Engineer: The target is a discoidin domain-containing protein from an unclassified Streptomyces.

Target sequence: MRPGGSSLTDEELTSAWSPAGDARSGEVVVESPQPVTFDRVVLQEDITRGQRVESFAVDVWDGTAWKTVVQAGTIGYKRIEHLSAPVTTSKVRLRVLGARANPHVAKLGLYKAS

Starting minibinder: QDDDDDEEGLVPQVLFDGNRIKVVIPNEAYASDVDVDSLRFRVRARFVTASGRVIVRERIVRPQRVRR

The predicted pose of the binder on its target:
């Protein structure tokens, strides 16, 4: 279901995903049915709710295992990570390894230099 | 930089812990023969609460045009 036009259903799923609002770690895996190629990762926290992420990683699936392409501390308003070489994958994982409070990641961007 | 402001990207939208995370994958990240509008993304989120409870959710999302 597409959440943009189905606000009631989307709100129900939002509540179910974080009913207590007390997460300290977590992960999101995005699987694309076609491979994506990128050499830059952009991350943003929602600064209106404060800076909360203390440690994170970004991994890519290589067909047999997860490979970490970014390992760092804080995200903040905007963090840009340049990879040493382009990667191609169908699955990308963002892991929040630790946060001082319930984290609010606003953006994960995967870009290829033009 | 012209590509950042002028490019329409197709984005799976993901909720992370009660917030909407914008996942941006611009069209140039796909091979040129890929019909990006037809893609469906599988998104899985896993949270660990302060008490150690694990919450897992999974969604299939369609692309939406957004600014990079």
């Amino acid at each position: 279901m597409r959440p943009g036009g189905s606000s009631l259903t989307d709100e129900e799923l939002t509540s179910a995903w974080s009913p207590a609002g007390d997460a300290r770690s977590g992960e999101v895996v995005v699987e694309s049915p076609q491979p994506v190629t990128f050499d830059r990762v952009v991350l943003q926290e929602d600064i209106t709710r404060g800076q909360r992420v203390e440690s994170f990683a970004v991994d890519v699936w290589d067909g047999t295992a997860w490979k970490t392409v970014v390992q760092a501390g804080t995200i903040g308003y905007k963090r840009i990570e340049h990879l040493s070489a382009p990667v191609t994958t169908s699955k990308v994982r963002l892991r929040v390894l630790g946060a001082r409070a319930n984290p609010h990641v606003a953006k994960l961007g995967l870009y290829k230099a033009s | 930089q012209d590509d950042d402001d002028d490019e329409e990207g197709l984005v799976p939208q993901v909720l992370f812990d009660g917030n909407r995370i914008k996942v941006v994958i611009p069209n140039e990240a796909y091979a040129s023969d890929v019909d990006v509008d037809s893609l469906r993304f599988r998104v899985r989120a896993r949270f660990v609460t302060a008490s150690g409870r694990v919450i897992v959710r999974e969604r299939i999302v369609r692309p939406q045009r957004v600014r990079r």

Analyst: All structures and outcomes here are a model's predictions, and real binding may differ.

Engineer: The first step makes binder substitutions P26V, F41K and A45R. On the target, the proline rests against Tyr111, the phenylalanine meets Ser32, and the alanine grazes Glu27 and Val28. What happens?

Analyst: It scores far below the starting design, which remains the baseline. No reliable pose emerges, so contacts cannot explain why.

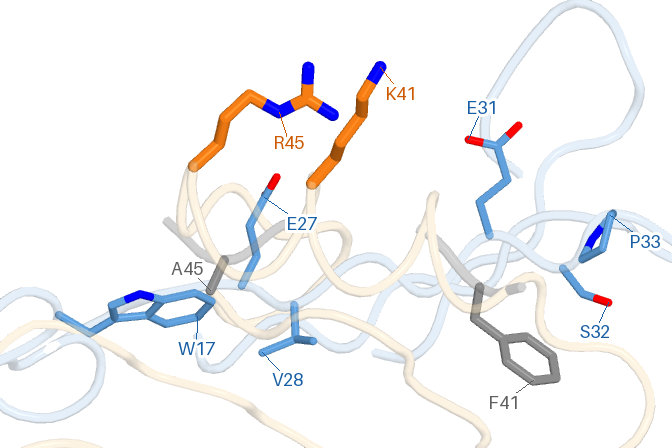
F41K and A45R overlaid on the starting pose, with old side chains gray, new ones orange, and target residues including Val28 and Ser32 blue. Here and below, any dashes link polar atoms that lie close in one sampled model; a bond that most other predictions lack is treated as absent in the text.

Engineer: What about F41S, A45Y and R59H? The first two revisit those sites, and the arginine lies against target Leu13.

Analyst: That lands below the baseline. The tyrosine reaches target Trp17 and Val28, but the serine only brushes the surface and the histidine loses contact. Lost packing may outweigh the gain.

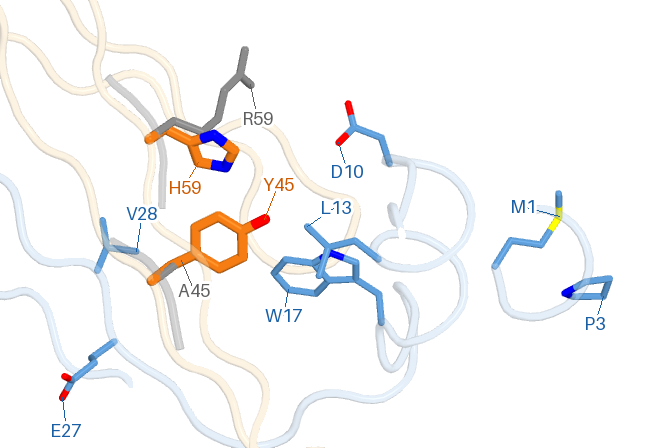
A45Y and R59H with target Leu13, Trp17 and Val28.

Engineer: And A29F, A50E and I60V? The alanines make backbone hydrogen bonds with target Thr37 and Asp22, respectively; the isoleucine has no lasting contact.

Analyst: The result is far below the baseline. The glutamate forms a salt bridge with target Arg24, but the Thr37 bond disappears and binder Ile21 and Ile25 lose packing. The phenylalanine may be too bulky here.

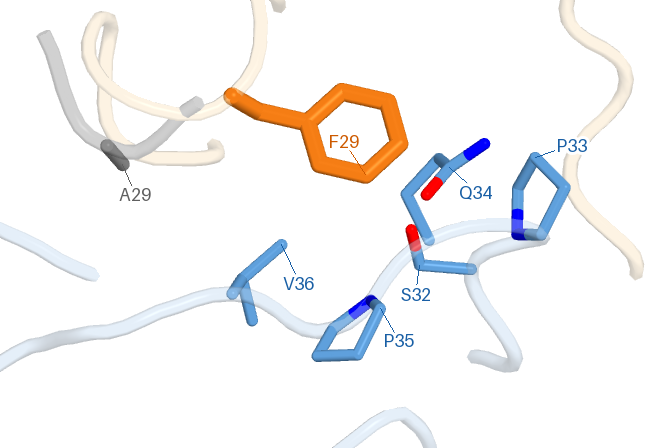
A29F with target Pro35 and Val36, the old binder overlaid on the new pose.

Engineer: Next are Q1L, D17I and A29V. The glutamine is free of the target, the aspartate hydrogen-bonds to target Asn102, and the alanine to Thr37.

Analyst: They score about level with the baseline. Valine keeps the backbone bond and adds packing against target Val36 and Tyr111, perhaps offsetting losses at Asn102 and elsewhere. None is kept.

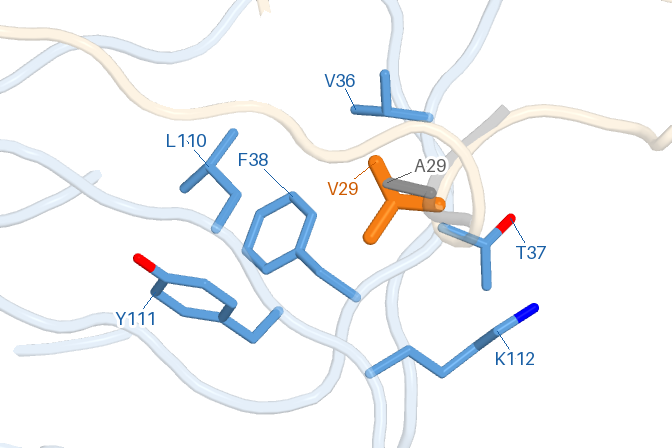
A29V with target Val36, Thr37 and Tyr111.

Engineer: How do I21Y, I25G and R53L fare? The first isoleucine contacts target Val105 and Lys107, the second Val36 and Leu110; the arginine skims Pro19 and Ala20.

Analyst: Far below the baseline. The tyrosine moves to target Leu13 and Ala16, the other two lose contact, and binder Lys22 loses its backbone bond to target Ala106. The isoleucines probably help seat this strand.

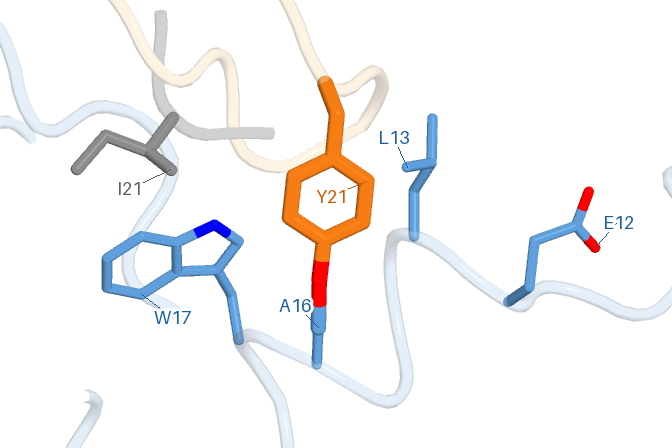
I21Y with target Leu13 and Ala16, the old binder overlaid on the new pose.

Engineer: Consider F16A, D17E and A45K. The phenylalanine sits on target Val28, which the alanine grazes, and the aspartate bonds to Asn102.

Analyst: This is roughly even with the baseline, which stays. Binder positions 16 and 17 lose contact, while the lysine lies against target Leu13 and Val28. Its long hydrocarbon stem may compensate.

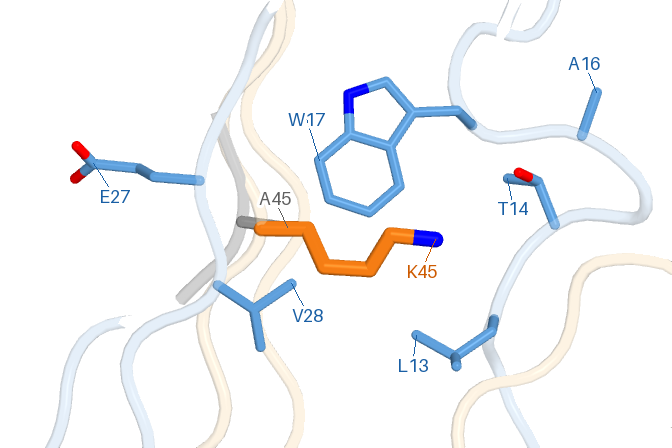
A45K with target Leu13 and Val28.

Engineer: What of D17L, N19H and P26A? The aspartate bonds to target Asn102, the asparagine bonds to and leans on His104, and the proline meets Tyr111.

Analyst: It scores above the baseline and replaces it. Leucine nestles among target Ala23, Ser25, Val96 and Pro103, with a backbone bond to Asn102. Histidine also bonds to Asn102 and stays against His104. Alanine keeps Tyr111 and gains a backbone bond with target Leu110, plausibly because it has the amide hydrogen proline lacks. Binder Phe16 packs more widely too. Any of the three substitutions could be responsible.

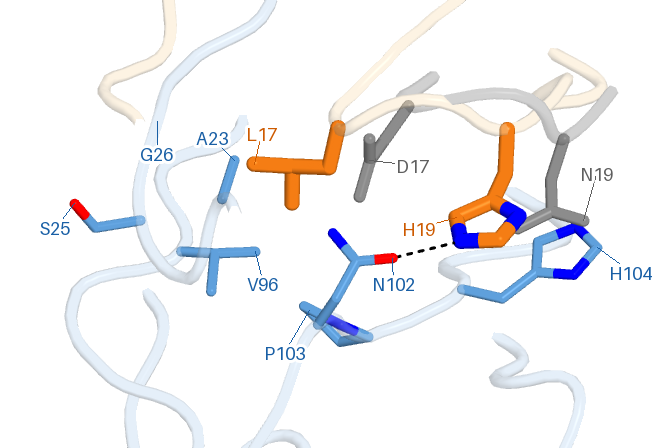
D17L and N19H with target Val96, Asn102, Pro103 and His104.

Engineer: From that baseline, take V14P, I25K and R46K. The valine brushes target Val28, the isoleucine rests on Val36, and the arginine pairs backbones with Glu27.

Analyst: The variant falls far below. Binder Lys46 keeps the pairing, but positions 14 and 25 disengage and Phe16 loses packing. Proline may disrupt its strand, and a charge probably suits target Val36 poorly.

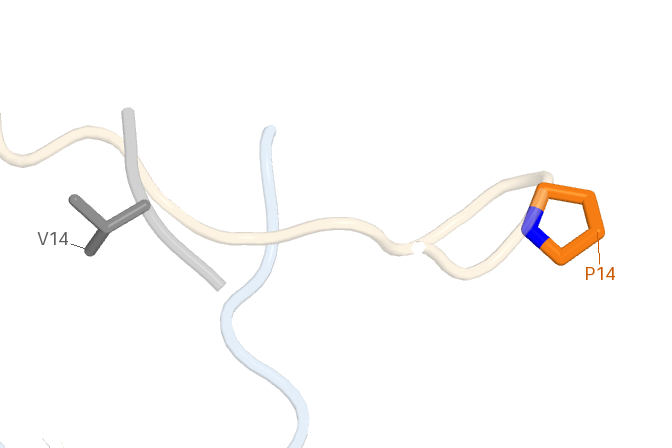
V14P, with the old binder overlaid on the new pose.

Engineer: And H19N, E28V and Q64R? The histidine engages target Asn102 and His104, the glutamate contacts Lys112, and the glutamine skims Ser7.

Analyst: These score far below the baseline. The asparagine ends up by target Trp17, the valine by Val36, and the arginine out of contact. Asparagine met target His104 in the starting design, so that reversal alone hardly explains the shift.

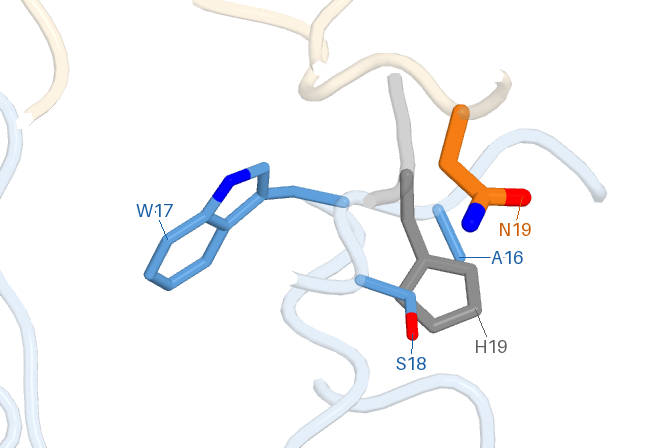
H19N with target Ala16, Trp17 and Ser18, the old binder overlaid on the new pose.

Engineer: Now F16V, A45N and S51E. The phenylalanine covers target Gly26, Glu27, Val28, Val96 and Val105; the alanine meets Val28, and the serine grazes Asp22.

Analyst: Far below the baseline, with no dependable pose. Losing the ring may matter, although the starting design, where it touched less, tolerates a step containing F16A.

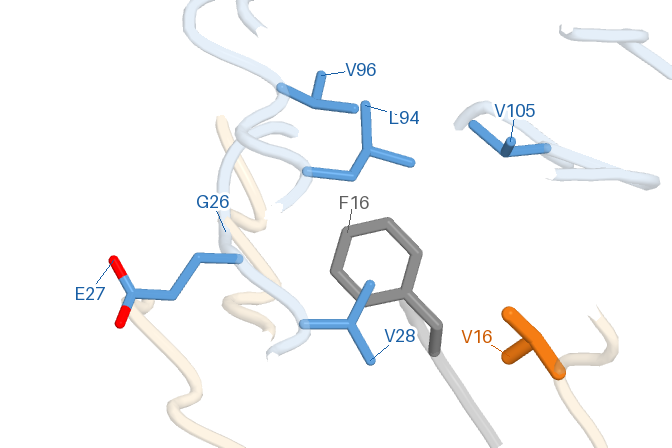
F16V overlaid on the earlier pose, with target Val28, Val96 and Val105.

Engineer: How about A26Q, V48F and R62L? The alanine and valine pair backbones with target Leu110 and Ser25, respectively; the arginine has no stable contact.

Analyst: That step ranks far below the baseline. Both bonds survive, the phenylalanine adds target Gly26, and binder Tyr30 leaves target Pro35 as the pose shifts. These contacts don't explain so large a drop.

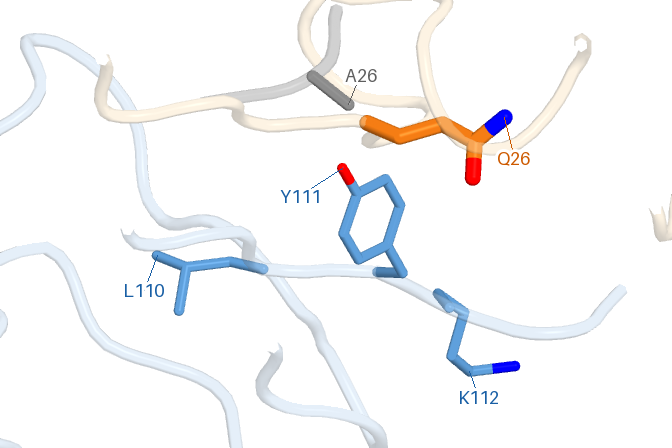
A26Q with target Leu110, Tyr111 and Lys112.

Engineer: Then E28I, Y30I and R59Y? The glutamate touches target Lys112, while the tyrosine bonds to Ser32 and spreads over Gln34 to Val36. The arginine is now unengaged.

Analyst: It comes out far below the baseline. Binder Ile28 reaches target Val36, but the other isoleucine only grazes Gln34, and the new tyrosine Glu12. Isoleucine probably cannot replace the ring and hydroxyl of binder Tyr30.

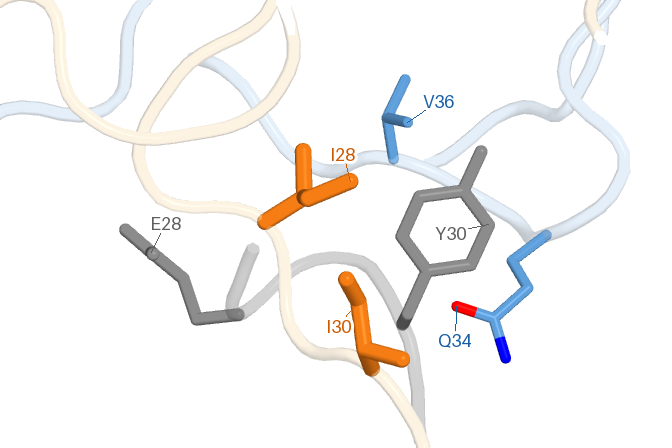
Y30I and E28I with target Gln34 and Val36, the old binder overlaid on the new pose.

Engineer: What follows from F16K, A29W and A50N? The phenylalanine covers the patch around target Val28, one alanine bonds to Thr37, and the other rests on Asp22.

Analyst: The design scores far below the baseline and cannot be placed reliably. A charge among the valines, or too much bulk at binder position 29, could be responsible.

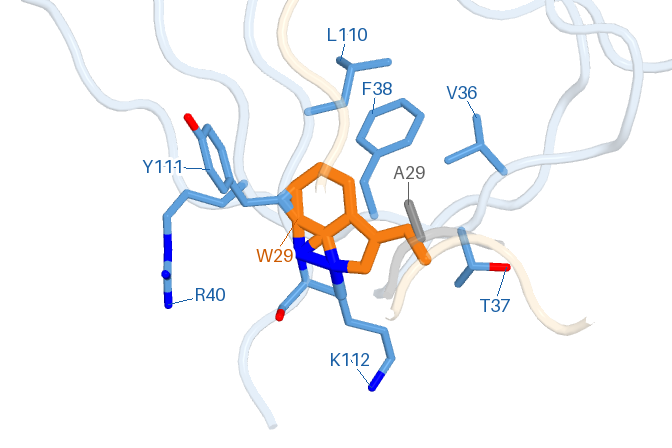
A29W with target Val36, Thr37 and Tyr111.

Engineer: Take R46E, R59N and R68S. The first arginine pairs backbones with target Glu27, the second is unengaged, and the third makes backbone bonds to Lys107 and Tyr111 while lying near Arg40.

Analyst: This sits below the baseline. Neither the asparagine nor the serine holds a contact. The glutamate keeps the pairing but puts negative charge beside target Glu27, so repulsion may contribute.

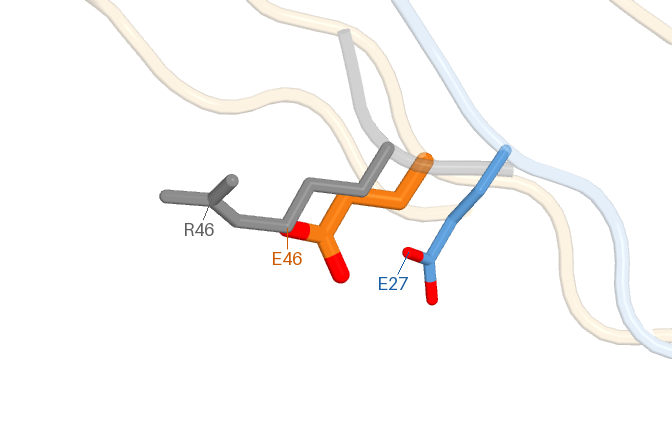
R46E with target Glu27.

Engineer: And K22R, E28Q and R57Y? The lysine pairs backbones with target Ala106 and Leu108, the glutamate meets Lys112, and the arginine brushes Ala16.

Analyst: Together they score below the baseline. The pairing holds and the tyrosine finds target Leu13, but the glutamine only skims Lys112. Binder Leu17 also loses its bond to target Asn102; such small losses may add up.

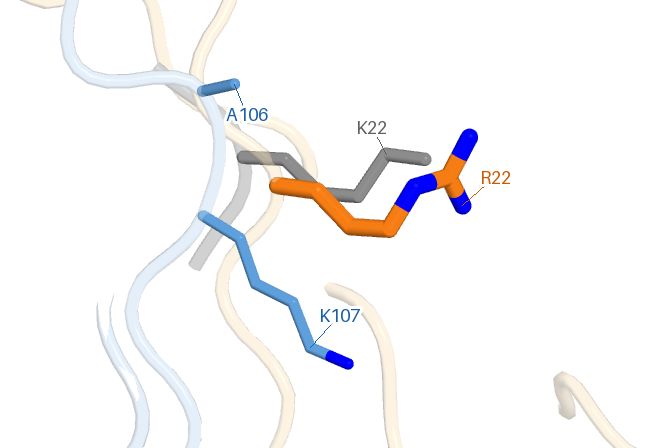
K22R with target Ala106 and Lys107.

Engineer: What about P12L, K22R and F47W? The proline has no lasting contact, the lysine makes that same pairing, and the phenylalanine touches target Ala23.

Analyst: This rises above the baseline, and all three carry forward. Tryptophan spans target Ala20 and Ala23, leucine grazes Val30, and arginine preserves the pairing. The shifted pose brings binder Leu15 onto target Leu13, though some packing elsewhere goes. The larger ring may cover the small alanines better, but its effect isn't isolated.

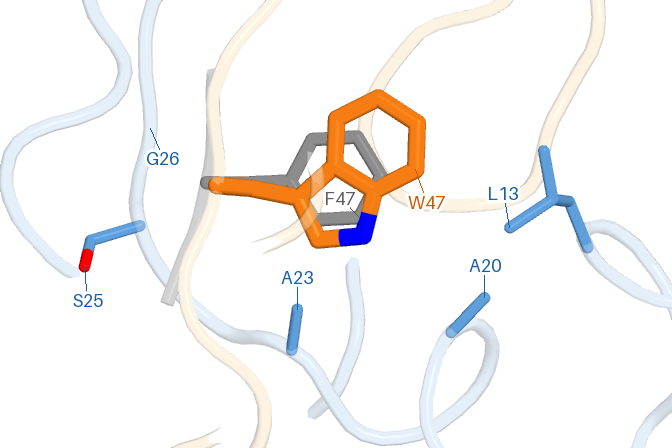
F47W with target Ala20 and Ala23.

Engineer: On that baseline, consider D6Q, V23S and A50F. The aspartate and alanine make backbone bonds to target Tyr111 and Asp22, respectively; the valine skims Val30 and Leu108.

Analyst: They drop far below it, with no trustworthy pose. Serine may weaken a nonpolar strand face, or phenylalanine crowd the loop, but no contacts confirm this.

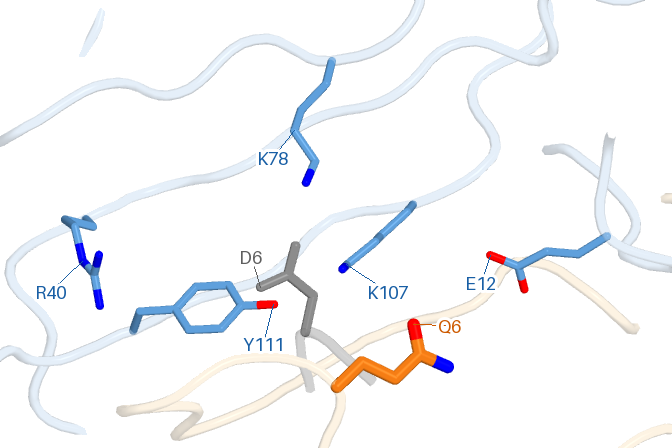
D6Q with target Lys78, Lys107 and Tyr111.

Engineer: How do F16W, F41V and R57A do? The first phenylalanine covers target Gly26 to Val28, Leu94 and Val96, the second Ser32 and Pro33; the arginine forms a salt bridge with Asp10.

Analyst: They score far below the baseline. Tryptophan merely brushes target Ser18, valine keeps Ser32, and alanine meets Trp17. Binder Leu17 loses packing too, suggesting that tryptophan is too large for the patch.

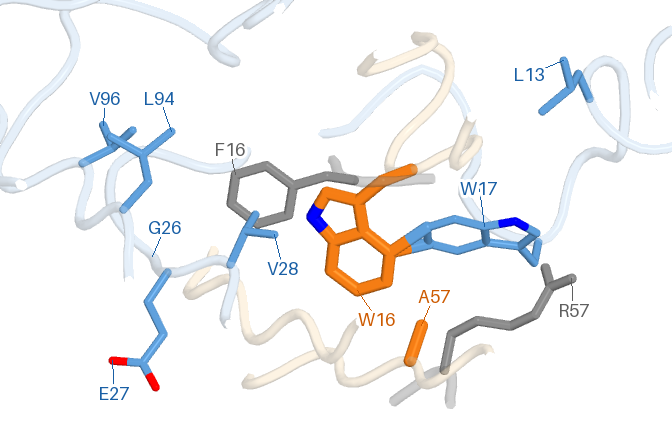
F16W and R57A with target Trp17, Val28, Leu94 and Val96.

Engineer: Which design is best overall?

Analyst: The one carrying P12L, D17L, N19H, K22R, P26A and F47W. It scores far above the start, with a confidently predicted interface.

Its sequence: QDDDDDEEGLVLQVLFLGHRIRVVIANEAYASDVDVDSLRFRVRARWVTASGRVIVRERIVRPQRVRR

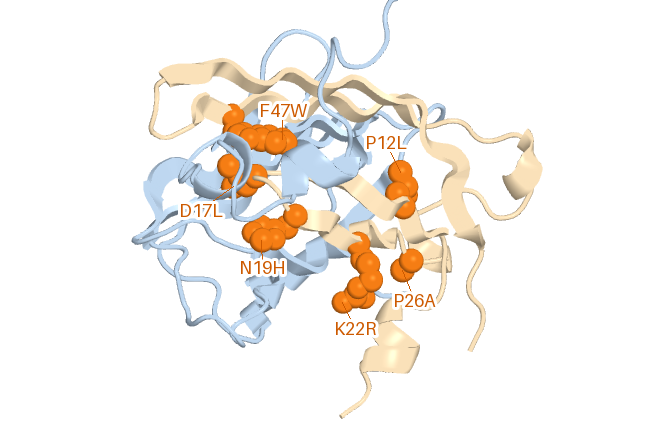
The final complex, with the target pale blue, the binder pale orange and the substituted side chains as orange spheres.

Engineer: So what does this target want from a binder?

Analyst: The predictions favor backbone pairing along two target strands. Binder Arg22, Val24 and Ala26 pair with target Ala106, Leu108 and Leu110, while binder Arg42, Arg44 and Arg46 pair with target Glu31, Val29 and Glu27.

Around those strands, they favor well-sized nonpolar side chains: binder Phe16 and Leu17 around target Val96, binder Ile21 on target Val105, binder Ile25 and Tyr30 on target Val36, binder Phe41 on target Pro33, and binder Trp47 over target Ala20 and Ala23. Binder His19 supplies a hydrogen bond to target Asn102, and small residues appear to suit binder loop positions 26, 29 and 50.

Because substitutions come in groups, these preferences are inferences. On the binder, the predictions argue against replacing Phe16 once it is well packed, shrinking the rings at 30 and 41, putting glycine or lysine at 25, adding aromatics at 29, or placing an acid at 46, beside target Glu27.